Target, a transposase from Actinomycetes (possibly a single domain of it): MGRQSYSAEFRRKVLDLLAWGRSVAAVAHDLDLSDQSICNWRRQDRIDRGEAPGLSSAENHSRRRGR

Starting antibody Fv: VH: QVQLLQSGAELVRPGASVTLSCKASGYTFTNDPVHWVKQTPVRGLDWIGAFFPAFDLRASNQKVKGRAILTADKSSSTAYMELRSLTSEDSAVYYCTRGIPGVDMAVWGTGTTVTVSS VL: DVLMTQTPLSLPVSLGGQASISCRSSQSLVDSDGEIYLEWYLQKPGQSPKLLIYKASNRFSGVPDRFSGSGSGTDFTLKISRVETEDLGVYYCFQSLISPDTFGGGTKLEIK

The two are predicted to dock like this:
């Protein structure tokens, strides 16, 4: 119904659909998601798995703003 | 080695429902998407819909919206399609399919013929 | 829905000859990930369809190299060199980029 936050479990399931060969556009349509969100999640997953440069999800979470 | 064995032919009356089964063998049934495809001589192959076990999500063609119920039972490695409110236009061969990583419809079932007649 | 138009509807060819089958989509089949969501299937008489080509040009496991797929965007081609009797049947293109997934109308390959 309304907008909801996307859990790590939900994001993992989305990435699994892509791994099975479902297109970004099809997953976005079927699940009412934006293509950009799905692409961002895939990029972050590659970083987390050491396949691309960048801050891991753990590193991003642990970095606090109010220092 | 991987097979999808579908239930036998169905002869049904208009207005009735039918449930088609699709049993996987030769692999562990998991969260793989399952697609269903209709075939008639006139229209050829038509995609009916898909079940995505990971999300308990169903996508379906508008032509069958509300009449096709897609489910799966992981313990028996069997997918099901219930098609309700049958008409003669539902007479067809119905296939189930599943993918392998990177390929969505790599394995096709044996097909089930449904004949709707009064 | 994405309309998939195949030509020709029927394609007679001599044994050992070459066949070329065209498929056009009403929308581009290239996704934001750069992949092409176009597949080719063959249904031999009395059998279930079988995958030949995925992502426009990749041969599926066990498919002879005399089958080749090409194209991008909206215009795709399946070529079969050195046609054999086991190649007879109906060829379908298929798109899975935009739900609902859609098939082309089919091309029947026949030996002259």
């Amino acid at each position: 119904m309304g907008r909801q936050s996307y859990s790590a479990e939900f994001r993992r399931k989305v990435l699994d659909l892509l791994a099975w060969g479902r297109s970004v556009a099809a997953v976005a349509h079927d699940l009412d998601l934006s293509d950009q969100s799905i692409c961002n999640w895939r990029r972050q997953d590659r970083i987390d798995r050491g396949e691309a440069p960048g801050l891991s999800s753990a590193e991003n979470h642990s970095r606090r703003r109010g220092r | 080695q991987v097979q999808l064995l579908q239930s036998g032919a169905e002869l049904v009356r208009p207005g009735a429902s039918v449930t088609l089964s699709c049993k996987a063998s030769g692999y562990t049934f998991t969260n793989d998407p399952v697609h269903w495809v209709k075939q008639t001589p006139v229209r050829g192959l038509d995609w009916i819909g898909a079940f995505f076990p990971a999300f308990d999500l169903r996508a379906s063609n508008q032509k069958v919206k509300g009449r096709a119920i897609l489910t799966a039972d992981k313990s028996s490695s069997t997918a099901y399609m219930e098609l309700r409110s049958l008409t003669s236009e539902d007479s067809a061969v119905y296939y189930c399919t599943r993918g392998i990583p990177g390929v969505d419809m790599a394995v096709w079932g044996t097909g089930t013929t449904v004949t709707v007649s009064s | 829905d994405v309309l998939m138009t195949q030509t020709p509807l029927s394609l007679p060819v001599s044994l050992g000859g070459q066949a070329s089958i065209s498929c056009r989509s009403s929308q581009s089949l290239v996704d934001s990930d750069g992949e092409i969501y176009l597949e080719w299937y063959l249904q031999k008489p009395g059998q279930s369809p079988k995958l030949l080509i995925y992502k426009a040009s990749n041969r599926f496991s066990g498919v002879p190299d005399r089958f080749s797929g090409s194209g991008s965007g909206t215009d795709f081609t399946l070529k079969i060199s050195r046609v054999e009797t086991e190649d007879l049947g109906v060829y379908y293109c298929f798109q899975s980029l935009i739900s609902p997934d859609t098939f082309g109308g089919g091309t029947k390959l026949e030996i002259k």

The site is mostly helical, with a loop running through Arg22 and Ser23. Heavy-chain residues (H:) gather around Leu17 and Trp20, while light-chain residues (L:) meet Arg22, the stretch from Ser23 to Asp30, and Arg42. Unprefixed residues belong to the target, and numbering is sequential along each chain, not by an antibody scheme. Every structure and binding effect here is computed rather than measured.

## Round 1: H:Gly102

Editing H:glycine 102 to isoleucine is predicted to be neutral. This CDR-H3 residue hydrogen-bonds backbone to backbone, with Ala19 before and Trp20 after, which needs no particular side chain. L:Asp31 also loses contact with Val24. The starting design stays.

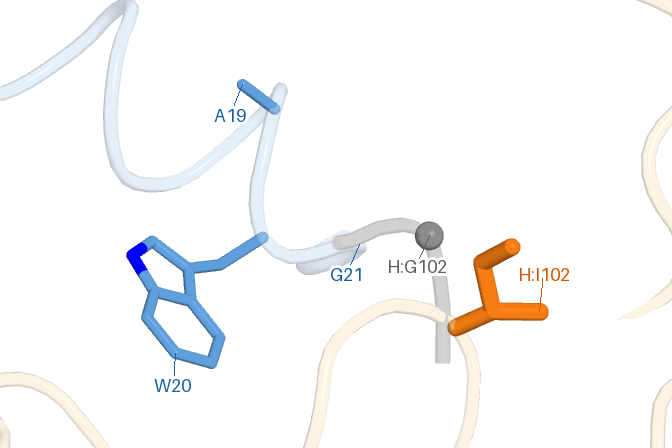
H:glycine 102 to isoleucine beside Ala19, Trp20 and Gly21, with the old side chain gray, the new one orange and target residues blue. These views use one predicted model apiece and draw its polar contacts as dashes; a bond that most other predictions lack is treated as absent in the text.

## Round 2: H:Phe52

Changing H:phenylalanine 52 to leucine reduces predicted binding, and the edit is dropped. In CDR-H2, the phenylalanine rests against Leu17 and Arg22, whereas the leucine variant cannot be placed reliably. A flat ring may cover these side chains better than a smaller, branched group.

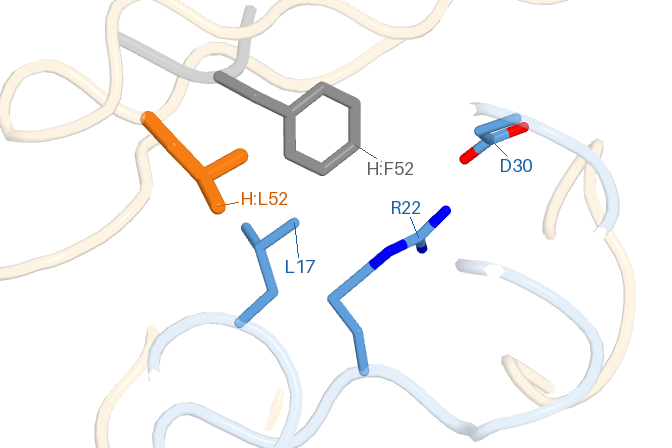
H:phenylalanine 52 to leucine, with Leu17, Arg22 and Asp30.

## Round 3: H:Phe52

H:phenylalanine 52 to aspartate also gives a poorer predicted binder and is discarded. Aspartate could in principle pair with Arg22, but no dependable binding arrangement emerges. As with leucine, losing the ring against Leu17 and Arg22 is a plausible cause.

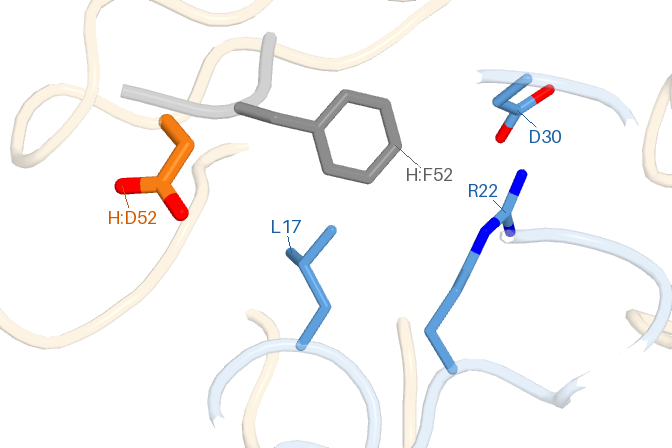
H:phenylalanine 52 to aspartate, overlaid on the earlier pose near Leu17, Arg22 and Asp30.

## Round 4: H:Phe52 and H:Gly102

Combining H:phenylalanine 52 to leucine with H:glycine 102 to aspartate is predicted to be deleterious. The complex is too uncertain for contacts to be read. The leucine already hurt alone, so little can be said about the aspartate. Neither is kept.

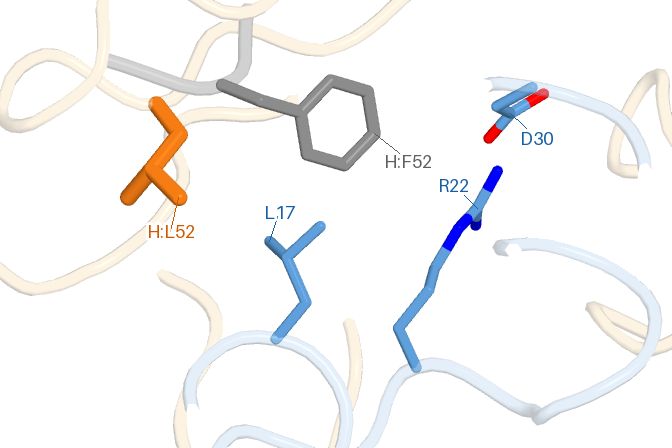
H:phenylalanine 52 to leucine, overlaid on the earlier pose near Leu17, Arg22 and Asp30.

## Round 5: H:Gly99 and L:Leu97

With H:glycine 99 to glutamine and L:leucine 97 to tyrosine, predicted affinity is much higher, making this the best design so far.

In CDR-H3, the glycine only grazed Trp20, while glutamine's amide reaches far enough to hydrogen-bond to its backbone. In CDR-L3, tyrosine retains leucine's backbone bonds to Ser23 and Ala26 and its packing on Ala25, and adds packing on Ser23. Nearby, L:Ser99 gains contact with Ala26, while L:Asp31 leaves Val24. Either edit, or both, could explain the gain.

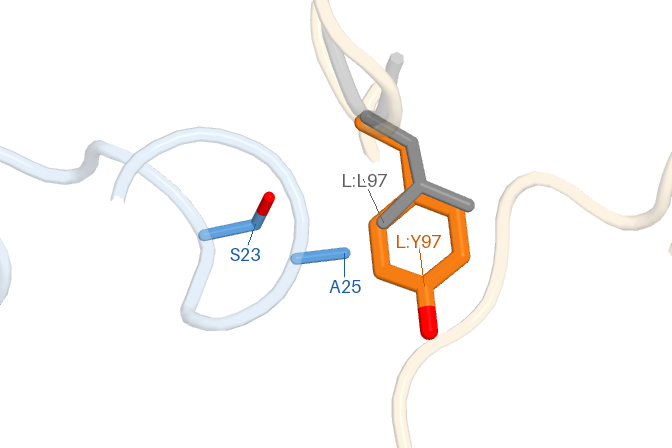
L:leucine 97 to tyrosine, with Ser23 and Ala25.

## Round 6: L:Ser99

L:serine 99 to alanine is predicted to be damaging and is not retained. This CDR-L3 serine hydrogen-bonds to Asp30 and sits against Ala26 and His29. Alanine makes only glancing contacts, and H:Ala59 loses Asp30 too. The hydroxyl probably matters as a small hydrogen-bond donor for the carboxylate.

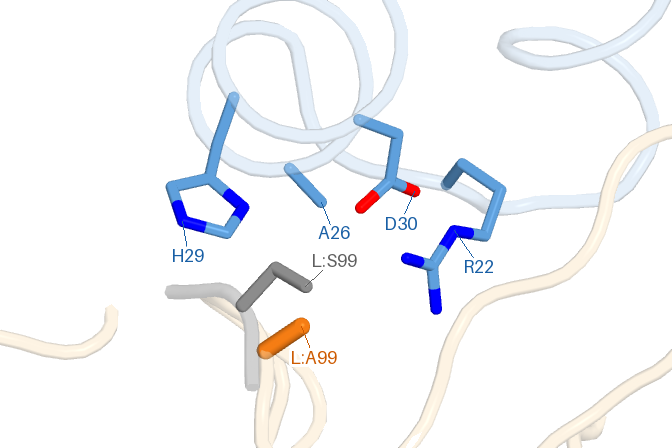
L:serine 99 to alanine, with Arg22, Ala26, His29 and Asp30.

## Round 7: H:Ile100

Editing H:isoleucine 100 to glutamine leaves predicted binding essentially unchanged. Either side chain at this CDR-H3 position merely brushes Trp20, which may be why polarity makes little difference. Isoleucine stays.

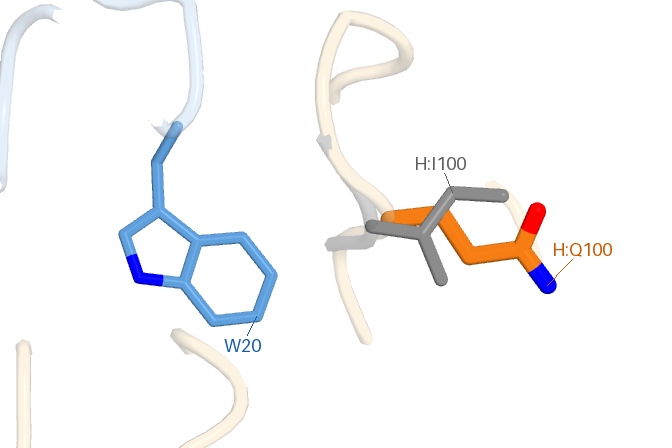
H:isoleucine 100 to glutamine, with Trp20.

## Round 8: L:Ser96 and L:Tyr97

L:serine 96 to proline plus L:tyrosine 97 to asparagine yields a far poorer predicted binder, so both are dropped.

Position 96 remains marginal to the interface. Asparagine keeps the backbone bonds and adds a hydrogen bond to Ser23, but gives up tyrosine's packing on Ser23 and Ala25. L:Ser99 loses Ala26, and new contacts from H:Gln99 and L:Asp31 evidently do not compensate. Lost packing, or proline constraining CDR-L3, could be responsible.

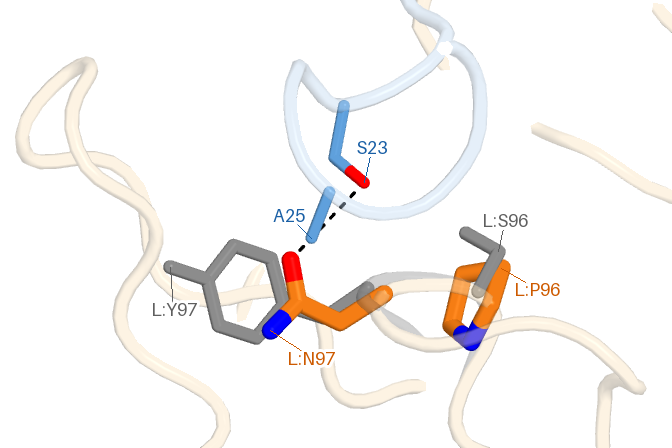
L:tyrosine 97 to asparagine and L:serine 96 to proline, with Ser23 and Ala25.

## Round 9: H:Gly102

H:glycine 102 to glutamine is predicted to be tolerated, with no clear gain, and glycine stays. The backbone hydrogen bond, which in the best design so far goes to Trp20, persists. As in round 1, the main chain seems to do the work.

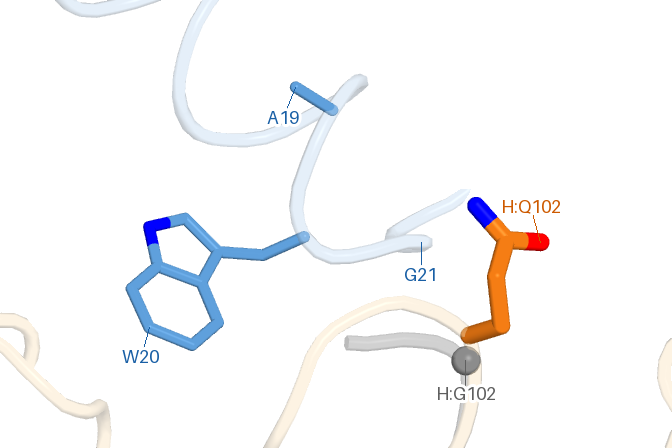
H:glycine 102 to glutamine, with Ala19, Trp20 and Gly21.

## Round 10: L:Asp33

L:aspartate 33 to glutamate is predicted to be advantageous and is carried forward. The CDR-L1 aspartate forms a salt bridge with Arg42, and glutamate engages Arg46 as well. Its extra methylene presumably lets the same negative charge reach both arginines.

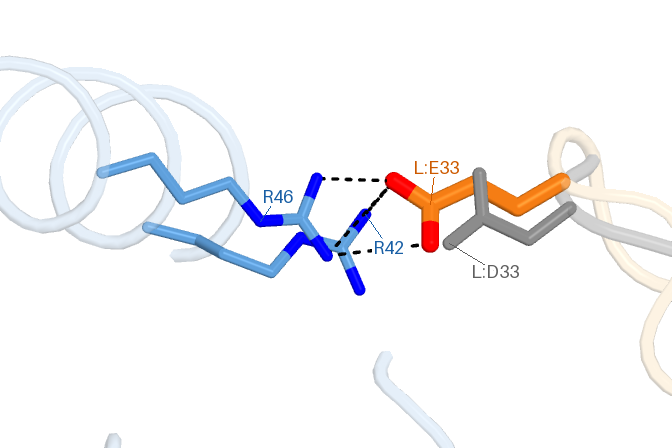
L:aspartate 33 to glutamate, with Arg42 and Arg46.

## Round 11: H:Asn31

Predicted affinity is about the same after editing H:asparagine 31 to lysine. At this CDR-H1 position, both residues hardly reach Trp20, and the new charge finds no partner. Elsewhere, H:Phe55 picks up Val14 and H:Leu57 loses Leu17. The edit is not adopted.

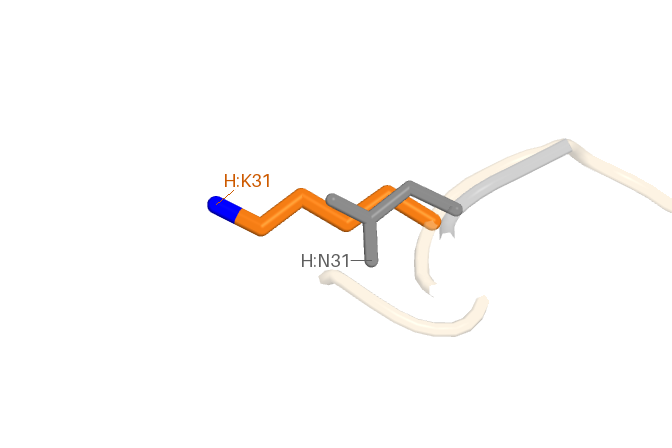
H:asparagine 31 to lysine, with no target residue near enough to be drawn.

## Round 12: L:Tyr97 and L:Ser99

Together, L:tyrosine 97 to glycine and L:serine 99 to aspartate sharply reduce predicted binding and are discarded.

Glycine preserves the backbone bond to Ser23 but has no side chain to lay against Ser23 and Ala25. Aspartate gains a salt bridge with Arg22, yet replaces serine's hydrogen bond to Asp30 with a close approach of like charges. L:Asp31 also pairs with Arg42. Repulsion and lost packing may outweigh these new salt bridges.

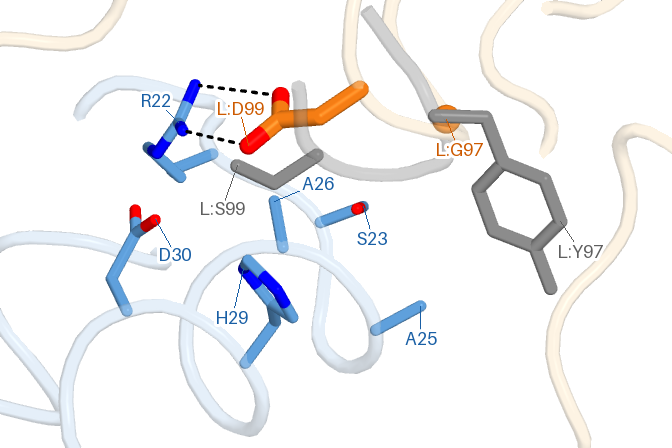
L:serine 99 to aspartate and L:tyrosine 97 to glycine, with Arg22, Ser23, Ala25, Ala26, His29 and Asp30.

## Round 13: H:Ala59 and L:Asp101

H:alanine 59 to glutamate with L:aspartate 101 to glutamate is predicted to be strongly deleterious, and neither is kept.

The CDR-H2 alanine sits against Asp30. Glutamate there reaches Arg22 but also brings its charge close to Asp30. In CDR-L3, position 101 pairs with Arg22 as either acid, while elsewhere H:Asp32 loses Trp20. Repulsion from Asp30 is again a suspect, though the edits' effects cannot be separated.

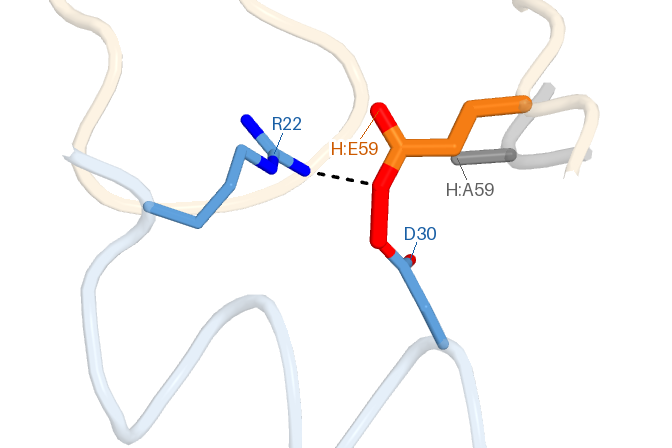
H:alanine 59 to glutamate, with Arg22 and Asp30.

## Round 14: H:Gly102 and L:Tyr97

Predicted affinity is lower with H:glycine 102 to threonine and L:tyrosine 97 to valine, so the best design so far stands.

Threonine holds the backbone bond to Trp20. Valine holds the one to Ser23 but loses packing on Ser23 and Ala25, and H:Leu57 loses Leu17. The earlier tolerance at H:102 makes valine the likelier cause, though it is not tested alone.

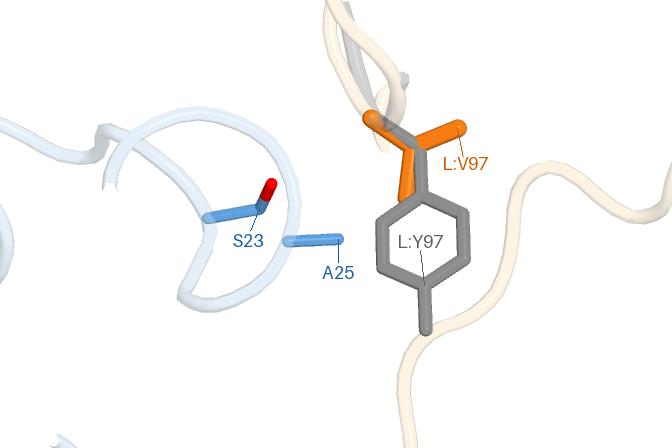
L:tyrosine 97 to valine, with Ser23 and Ala25.

## Round 15: H:Pro33 and L:Tyr37

Editing H:proline 33 to isoleucine and L:tyrosine 37 to aspartate is predicted to be highly damaging. The proline in CDR-H1 lay against Trp20 and the tyrosine in CDR-L1 against Ser23. The variant has no trustworthy bound structure, so contacts cannot show which ring matters more. Both original residues stay.

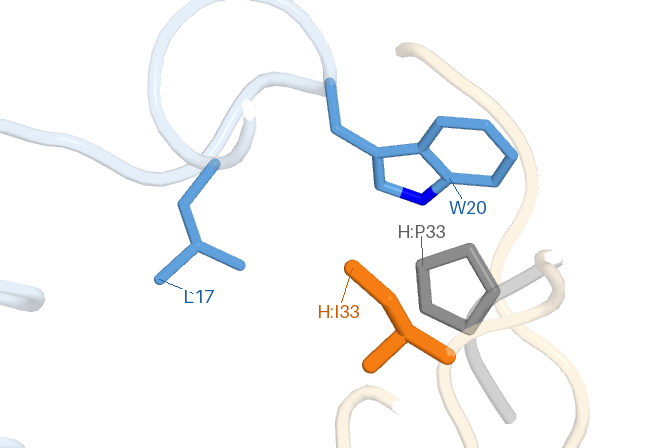
H:proline 33 to isoleucine, with Leu17 and Trp20.

## Round 16: H:Phe55 and L:Tyr97

H:phenylalanine 55 to glutamine with L:tyrosine 97 to isoleucine gives a better predicted binder, and both edits are carried forward.

In CDR-H2, glutamine keeps phenylalanine's contacts with Lys13, Asp16 and Leu17, and a polar amide may suit that partly charged surface. It gives up Trp20, which H:Phe52 now touches. Isoleucine loses tyrosine's packing on Ser23 and Ala25 but keeps the backbone bond to Ser23 and restores the one to Ala26, absent from recent structures. Tyrosine's packing therefore seems dispensable here, and cannot be the whole story in rounds 8, 12 and 14. Neither edit can take sole credit.

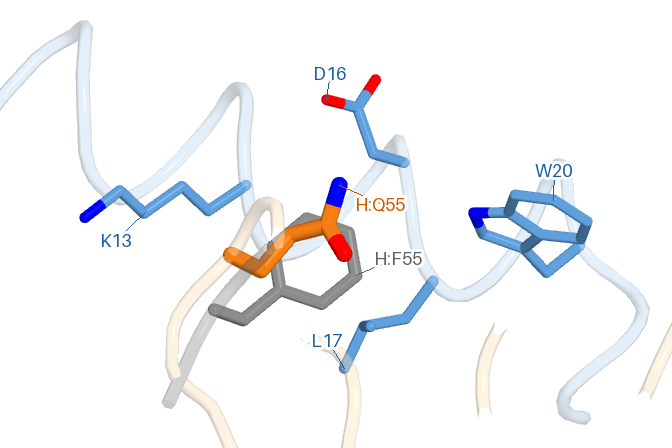
H:phenylalanine 55 to glutamine, with Lys13, Asp16, Leu17 and Trp20.

## Round 17: H:Gln55 and H:Gln99

With H:glutamine 55 to leucine and H:glutamine 99 to glycine, predicted binding is reduced, and both glutamines stay.

Leucine touches Lys13 and Leu17 but not Asp16. Glycine loses both the hydrogen bond and the packing with Trp20, and H:Phe52 also loses Trp20. This fits a useful role for either glutamine without isolating one.

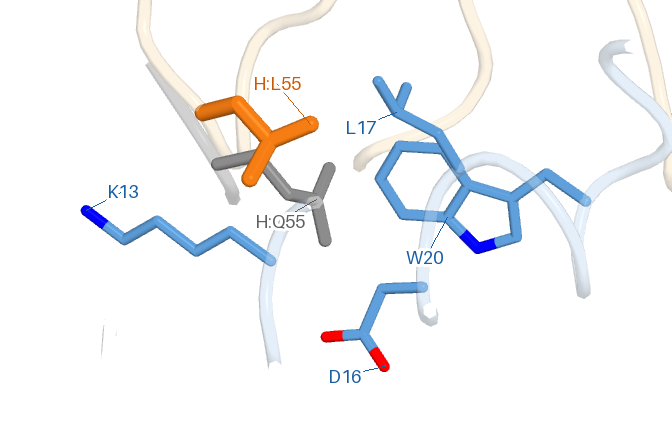
H:glutamine 55 to leucine, with Lys13, Asp16, Leu17 and Trp20.

## What this target favors

The best design overall comes from round 16: VH: QVQLLQSGAELVRPGASVTLSCKASGYTFTNDPVHWVKQTPVRGLDWIGAFFPAQDLRASNQKVKGRAILTADKSSSTAYMELRSLTSEDSAVYYCTRQIPGVDMAVWGTGTTVTVSS VL: DVLMTQTPLSLPVSLGGQASISCRSSQSLVDSEGEIYLEWYLQKPGQSPKLLIYKASNRFSGVPDRFSGSGSGTDFTLKISRVETEDLGVYYCFQSIISPDTFGGGTKLEIK

It differs from the start at H:Gln55, H:Gln99, L:Glu33 and L:Ile97. It is a far better predicted binder, with a confidently modelled interface.

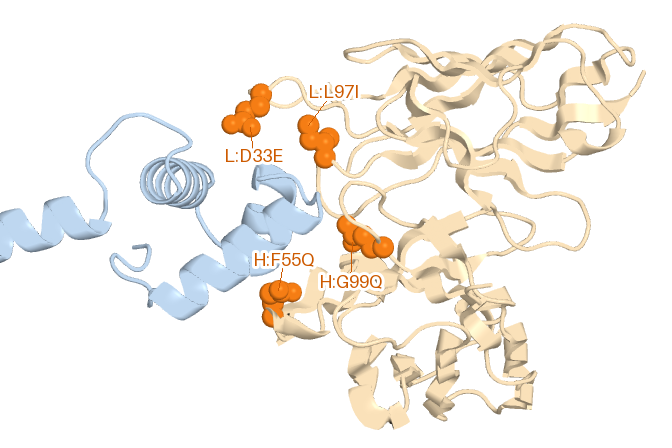
The final complex, with the target pale blue, the binder pale orange and side chains that differ from the start as orange spheres.

The predictions favor surrounding Trp20 with H:Asp32, H:Pro33, H:Phe52, H:Gln99 and H:Pro101, with hydrogen bonds to its backbone from H:Gln99 and H:Gly102. Single edits support an aromatic ring at H:52 against Leu17 and Arg22, a small hydroxyl at L:99 for Asp30, and the longer acid at L:33 for Arg42 and Arg46. L:Asp101 supplies a partner for Arg22.

Evidence from paired edits is less direct, but favors glutamine at H:55 and H:99, and retaining H:Pro33 and L:Tyr37. L:97 holds Ser23 and Ala26 through its backbone, and the better predicted designs carry isoleucine or tyrosine there. H:31, H:100 and H:102 tolerate the single edits tried without benefiting.

The predictions argue against replacing the H:52 ring, removing the L:99 hydroxyl, or placing acids at H:59 or L:99, where reaching Arg22 also means approaching Asp30.